# Nanobody design against hydroxymyristoyl-ACP dehydratase

Target, hydroxymyristoyl-ACP dehydratase from Bacteroidota: MKVKDFRITGVIPQRSPIVMVDELTYCDEYSATTKFCIESDNIFCENNFFQEVGIIENIAQTAAAMSGHKLLLNNQPIKLGFIGAIKNLHVYRLPIVFSTIETTVTIENKVMNVQFIKGIVRVGDNIIAECEMKIFLEE

Starting nanobody, numbered sequentially along the chain: QLQLVESGGGLVQAGGSMRLSCAASRNIRLYIMGWHRQAPGKQRELVAKIVLRKTNYADSVKGRFTISRDNTKNTVYLQMNSLKVEDTAVYYCAARLTLLGPIYWGQGTQVTVSS

The predicted pose of the binder on its target:
Amino acid sequence: MKVKDFRITGVIPQRSPIVMVDELTYCDEYSATTKFCIESDNIFCENNFFQEVGIIENIAQTAAAMSGHKLLLNNQPIKLGFIGAIKNLHVYRLPIVFSTIETTVTIENKVMNVQFIKGIVRVGDNIIAECEMKIFLEE
Amino acid sequence: QLQLVESGGGLVQAGGSMRLSCAASRNIRLYIMGWHRQAPGKQRELVAKIVLRKTNYADSVKGRFTISRDNTKNTVYLQMNSLKVEDTAVYYCAARLTLLGPIYWGQGTQVTVSS
């Protein structure tokens, strides 16, 4: 399948102007993985490092891409979602500008329109951050 | 749920200064914080926002207003100098965790600038 089928603008809601994911590289029923190359002019960079707020945004948008991809496969419109809570955020290392992060989100539970997800962020083989998020999806 | 409470508003003479405070009910370190204002008969407008240490201001307040935050006190400030009559408005503290998340609003504090 061509990369166009996983273009991030096709699977996440239009929340202009800030997109913190470049490509959806894997997606199944309960997980998704994205890649993101950190540019030096990214609004969440400070002193050449991508900050915690940017990491949180990247994880949130990876979760949104997972939901959007499922809806597109079922010929359904993209639903809006929002972050209700963040727990157990651990940032072991801030990624430097121009590095590529890979972020995997996994659905750990669903209750009605609420998803409980685990996010893990890597640079290469090294986990640099993780957290848990509660995501509310629009009905 | 994040709660925001503004304080420090009131009556001030043109050319004067005033400092607004916004106390948050939980840690705000990871939040995008901002101040908005709504003058009578007008729509609410962004005045200032702070993301990490980066600040952004409406053109009408650049050089006169300064947004800052103290994460240890869960508080955001708006220092307003060289106040003008047109700065009269209700000032609202705003917070959001992500660009995909909801905006939490305070109840607002009235600032009245007299000539």

All structures and binding effects described here are inferred by computation, not observed in experiments.

## Round 1: L30M, L97K, L99Y, P102S

In the nanobody's CDR1, L30 rests against target E52, V53 and I56. In CDR3, L97 meets target I86 and P102 meets F82, while L99 touches I18 and E57 and makes a backbone hydrogen bond to the latter.

Predicted binding is reduced, and the starting design remains the current lead. The variant cannot be placed reliably on the target. Putting a charge beside hydrophobic I86 may contribute, but the mutations cannot be judged separately.

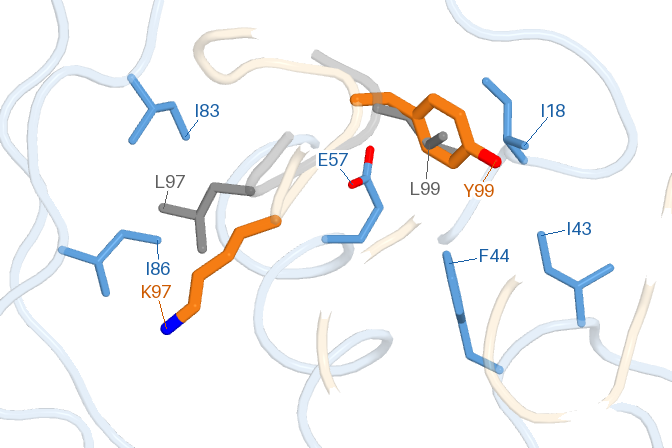
L99Y and L97K near target I18, E57 and I86, with old side chains gray, new ones orange and target residues blue. Throughout, dashed lines are the polar contacts of just the one model drawn; only those that persist from model to model count as bonds in the text.

## Round 2: N56D

Binder N56, in CDR2, has no lasting contact with the target. With aspartate here, predicted binding is essentially unchanged, and the mutation is not kept. D56 also finds no partner, which probably explains the tolerance, although binder L100 now reaches target Q14.

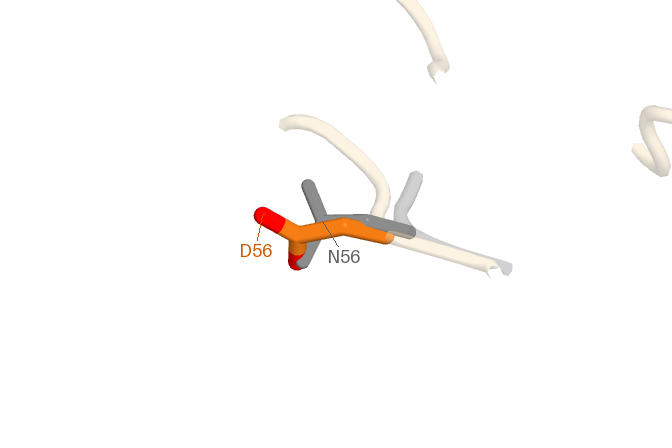
N56D, with no target residue close enough to draw.

## Round 3: L100D

This mutation puts an acid in place of a CDR3 leucine that lies against target A60 and Q61. The result is a predicted loss, so leucine stays. No dependable binding geometry emerges. A carboxylate may be costly to desolvate here, especially near target E57.

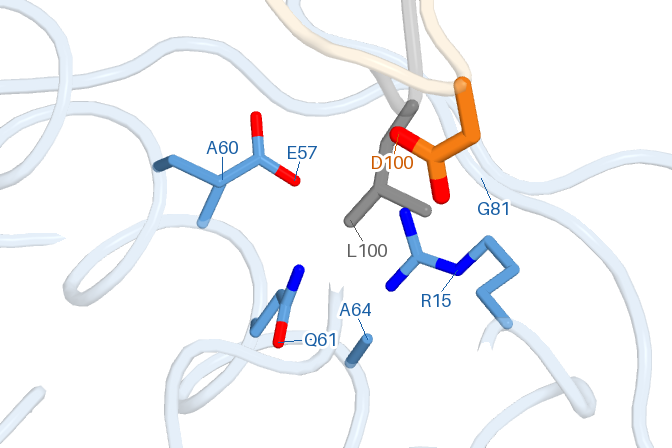
L100D near target R15, E57, A60 and Q61.

## Round 4: K54L, T98H, L100Q, G101F

Binder K54, in CDR2, hydrogen-bonds to the backbone of target C45. In CDR3, L100 contacts target A60 and Q61, T98 grazes I56, E57, A60 and I83, and G101 skims F82 and I83.

The variant is far inferior by the score and is discarded. Its placement is uncertain, so the lost hydrogen-bond donor and crowding by the new rings are only possible causes.

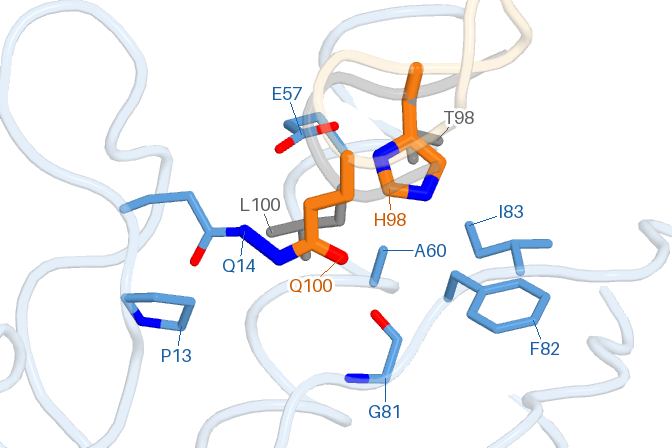
L100Q and T98H near target E57, A60, F82 and I83.

## Round 5: L99F

An aromatic ring replaces the CDR3 leucine that touches target I18 and E57. Predicted binding is about the same, and the current lead stands. F99 keeps those contacts and the backbone hydrogen bond while adding target I43 and F44, and binder L100 picks up Q14. The site appears to have room for a ring, but extra contacts need not bring a benefit.

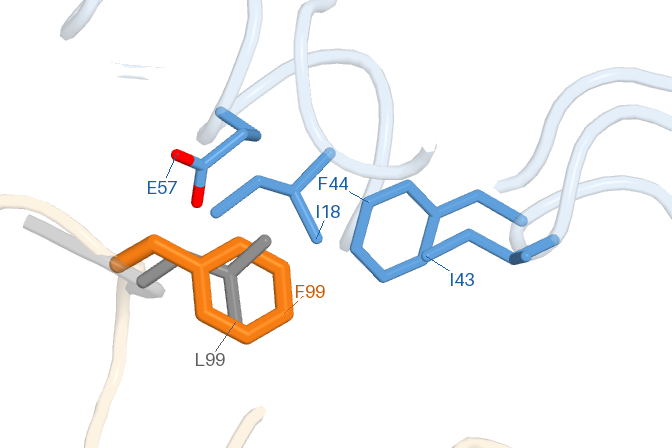
L99F among target I18, I43, F44 and E57.

## Round 6: R29Q, L97M, T98P, L99N

Binder R29, in CDR1, forms a salt bridge with target E52. L97 and L99 supply nonpolar contacts to target I86 and I18, respectively, with the lightly engaged T98 between them.

A large predicted loss rules out this set. The variant has no reliable position on the target. Removing the charge, constraining the loop with proline and making position 99 polar could each contribute.

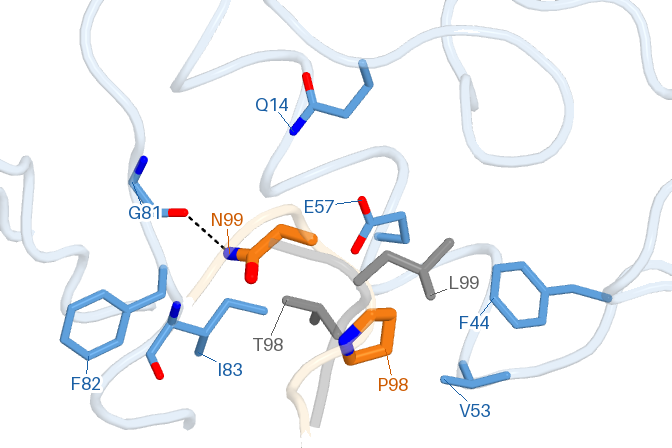
L99N and T98P near target F44, V53, E57 and I83.

## Round 7: L30Y

Tyrosine replaces the CDR1 leucine nestled against target E52, V53 and I56. This design is inferior by the score, leaving the starting sequence as the current lead. The model gives no trustworthy contacts, but the larger, rigid ring may fit poorly against this helical surface.

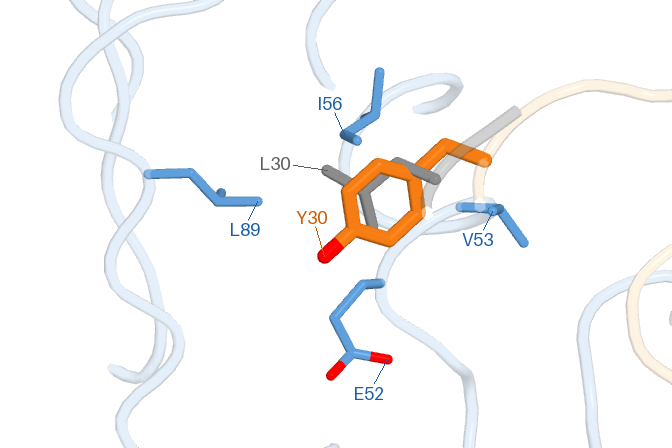
L30Y beside target E52, V53, I56 and L89.

## Round 8: L30I, L52V, K54R, L100Q

Binder L52, in CDR2, sits against target F44, E46, Q51 and V53, and nearby K54 bonds to the C45 backbone. Binder L30 contacts target E52, V53 and I56, while L100 contacts A60 and Q61.

Predicted binding is improved, and all four mutations enter the current lead. The nanobody shifts on the target. I30 retains only I56, V52 lets go of V53, and Q100 moves to I18. R54 hydrogen-bonds to the backbones of target D41 and N42 and leans on I43. Elsewhere, binder T98 gains target E57 and L99 gains I43, while R53 loses its backbone hydrogen bond to E46.

Arginine's reach and multiple donors plausibly suit this target loop, though the round isolates no single mutation.

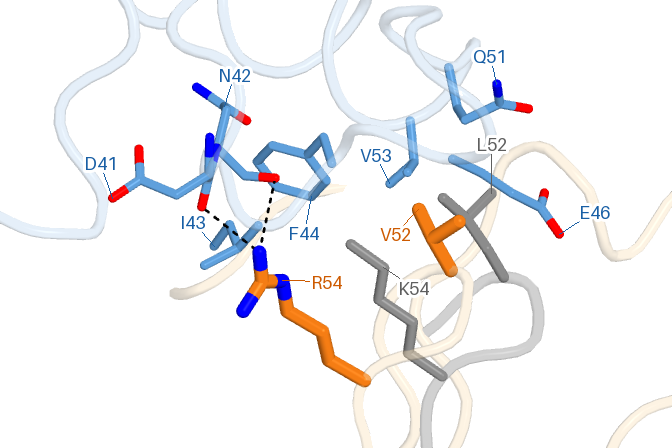
L52V and K54R near target D41, N42, I43, F44, E46 and Q51.

## Round 9: V51I

Binder V51, in CDR2, touches target F44, and isoleucine lengthens it by one carbon. Predicted binding is effectively unchanged, so valine stays. I51 meets the same ring, suggesting that either branched side chain suffices.

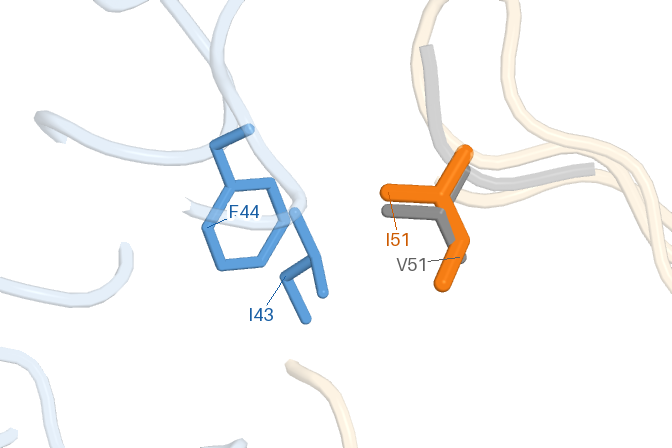
V51I beside target I43 and F44.

## Round 10: T98G

In the current lead, T98 presses against target E57 and I83. Removing its side chain gives a predicted gain, and G98 is carried forward.

Glycine only brushes those residues. Binder L97 now reaches target A85, while L99 loses I43 and Q100 loses I18. Less bulk or greater backbone freedom may let CDR3 settle against the target strand that carries A85.

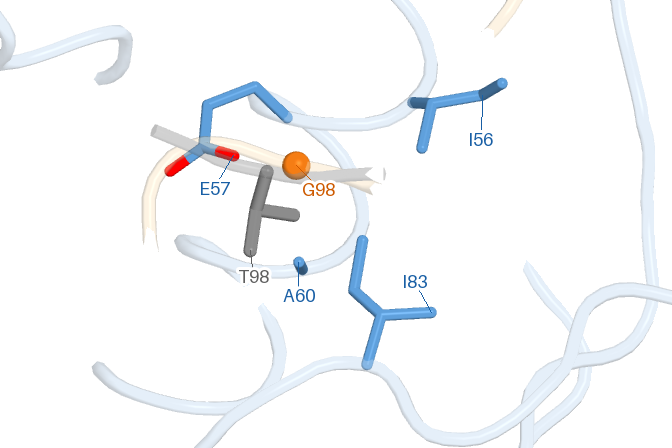
T98G near target I56, E57, A60 and I83.

## Round 11: I32N, V52N, R53T, Y104T

In CDR2, V52 contacts target F44, E46 and Q51, and R53 lies along E46. Binder I32 in CDR1 and Y104 in CDR3 make only glancing contact with target V53 and G84, respectively.

Predicted binding is sharply reduced, and none of the mutations is kept. No convincing complex forms in the model. A polar amide facing F44 is one plausible cause among several.

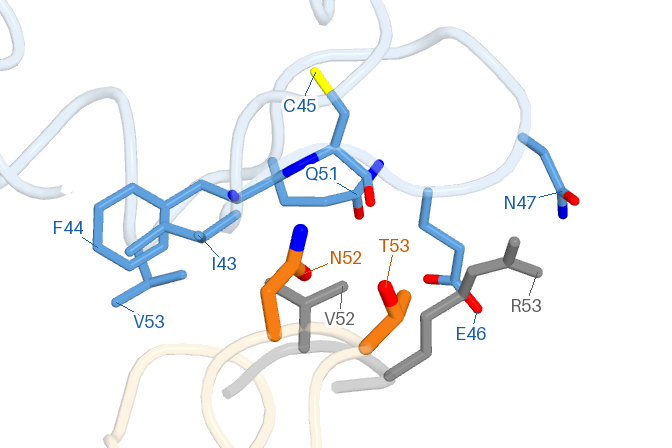
V52N and R53T, overlaid on the earlier design's pose, near target F44, E46 and Q51.

## Round 12: V52L

This mutation restores the original leucine where binder V52 meets target F44, E46 and Q51. It brings a predicted loss, so valine is retained.

L52 trades target E46 for V53. Binder R54 also loses its bond to the D41 backbone, and L97 loses A85. The longer side chain seems to disturb the seating of both loops, which suggests that L52V contributed in round 8.

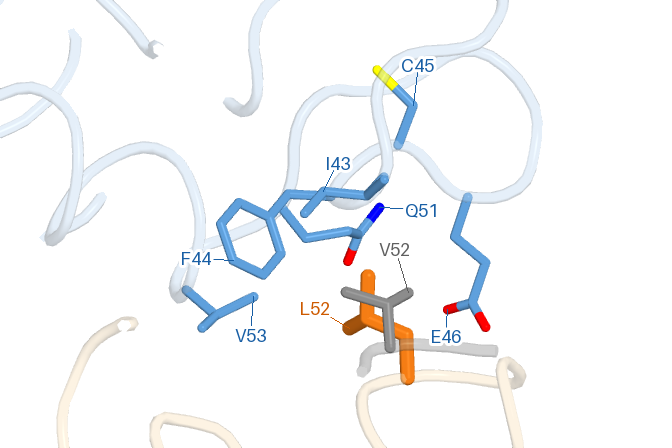
V52L among target F44, E46, Q51 and V53.

## Round 13: V52K

The same valine, beside target F44, E46 and Q51, now becomes lysine. By the score the variant is far inferior, and the current lead holds. No bound arrangement is reliable. Although E46 offers an opposite charge, the site probably needs a compact nonpolar group against F44.

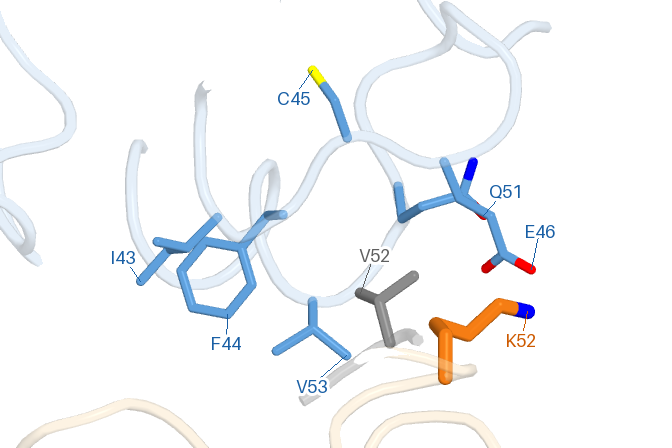
V52K near target F44, E46, Q51 and V53.

## Round 14: R29I, V51W, G98R, Y104Q

Binder V51 rests on target F44. The other positions are only lightly engaged: R29 with target Q51, E52 and V53, G98 with E57 and I83, and Y104 with G84.

The predicted loss is large, and the set is dropped. Its contacts cannot be assigned with confidence. Tryptophan and arginine may overfill places that suit small residues, but neither is tested alone.

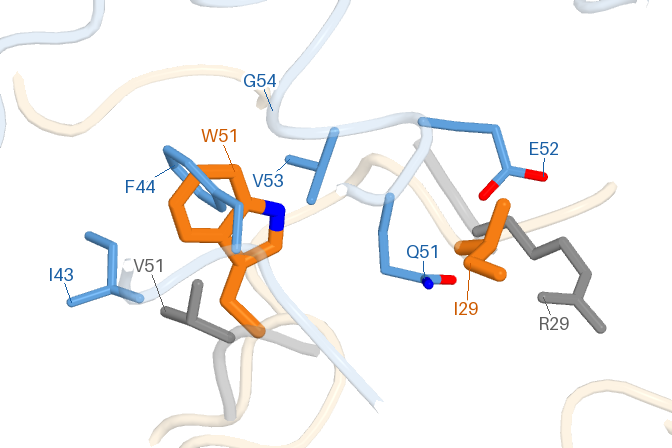
V51W and R29I, overlaid on the earlier design's pose, near target F44, Q51, E52 and V53.

## Round 15: P102Q

Binder P102, in CDR3, lies against target F82. The glutamine variant is superior by the score and becomes the current lead.

Q102 forms a backbone-to-backbone hydrogen bond with target I83 and contacts G84, while binder R29 settles against E52. Replacing proline frees the backbone and restores an amide hydrogen, which probably helps it pair with the target strand. The benefit may therefore owe more to removing proline than to adding glutamine.

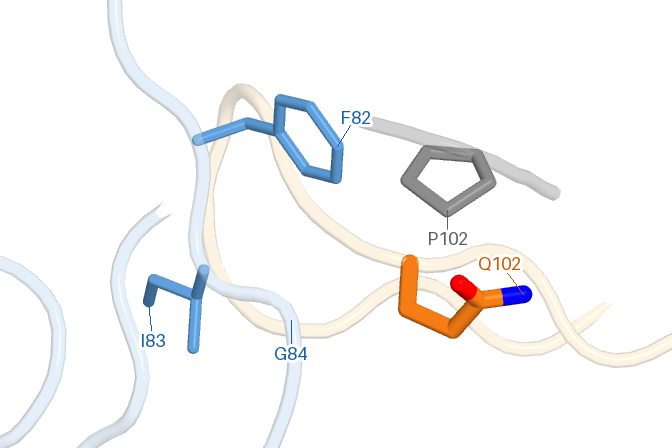
P102Q beside target F82, I83 and G84.

## What this target wants from a binder

The best design carries L30I, L52V, K54R, T98G, L100Q and P102Q. It is far superior to the start by the score, and its interface is modelled with confidence.

Final nanobody: QLQLVESGGGLVQAGGSMRLSCAASRNIRIYIMGWHRQAPGKQRELVAKIVVRRTNYADSVKGRFTISRDNTKNTVYLQMNSLKVEDTAVYYCAARLGLQGQIYWGQGTQVTVSS

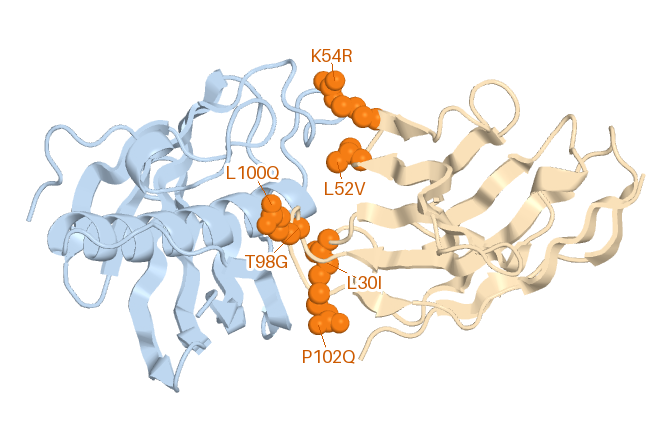
The final complex, with the target pale blue, the binder pale orange and side chains that differ from the start as orange spheres.

In CDR2, the predictions favor compact hydrophobic residues against target F44: valine or isoleucine at 51, and valine at 52. Beside them, binder R53 lies on target E46, and R54 reaches I43 and the D41 backbone.

In CDR3, they favor glycine at 98 and a backbone at 102 that can pair with target I83. Hydrophobic side chains carry the rest, with L97 against target I83, A85 and I86, and L99 against I18, F44 and E57. Position 99 also makes a backbone hydrogen bond to E57, and it tolerates phenylalanine in the starting design. CDR1 contributes R29 against target E52.

Single mutations argue against tyrosine at binder position 30, leucine or lysine at 52, and aspartate at 100. Bulky residues at 51 or 98 and polar ones at 97 or 99 also look unfavorable, though that evidence comes only from combined mutations.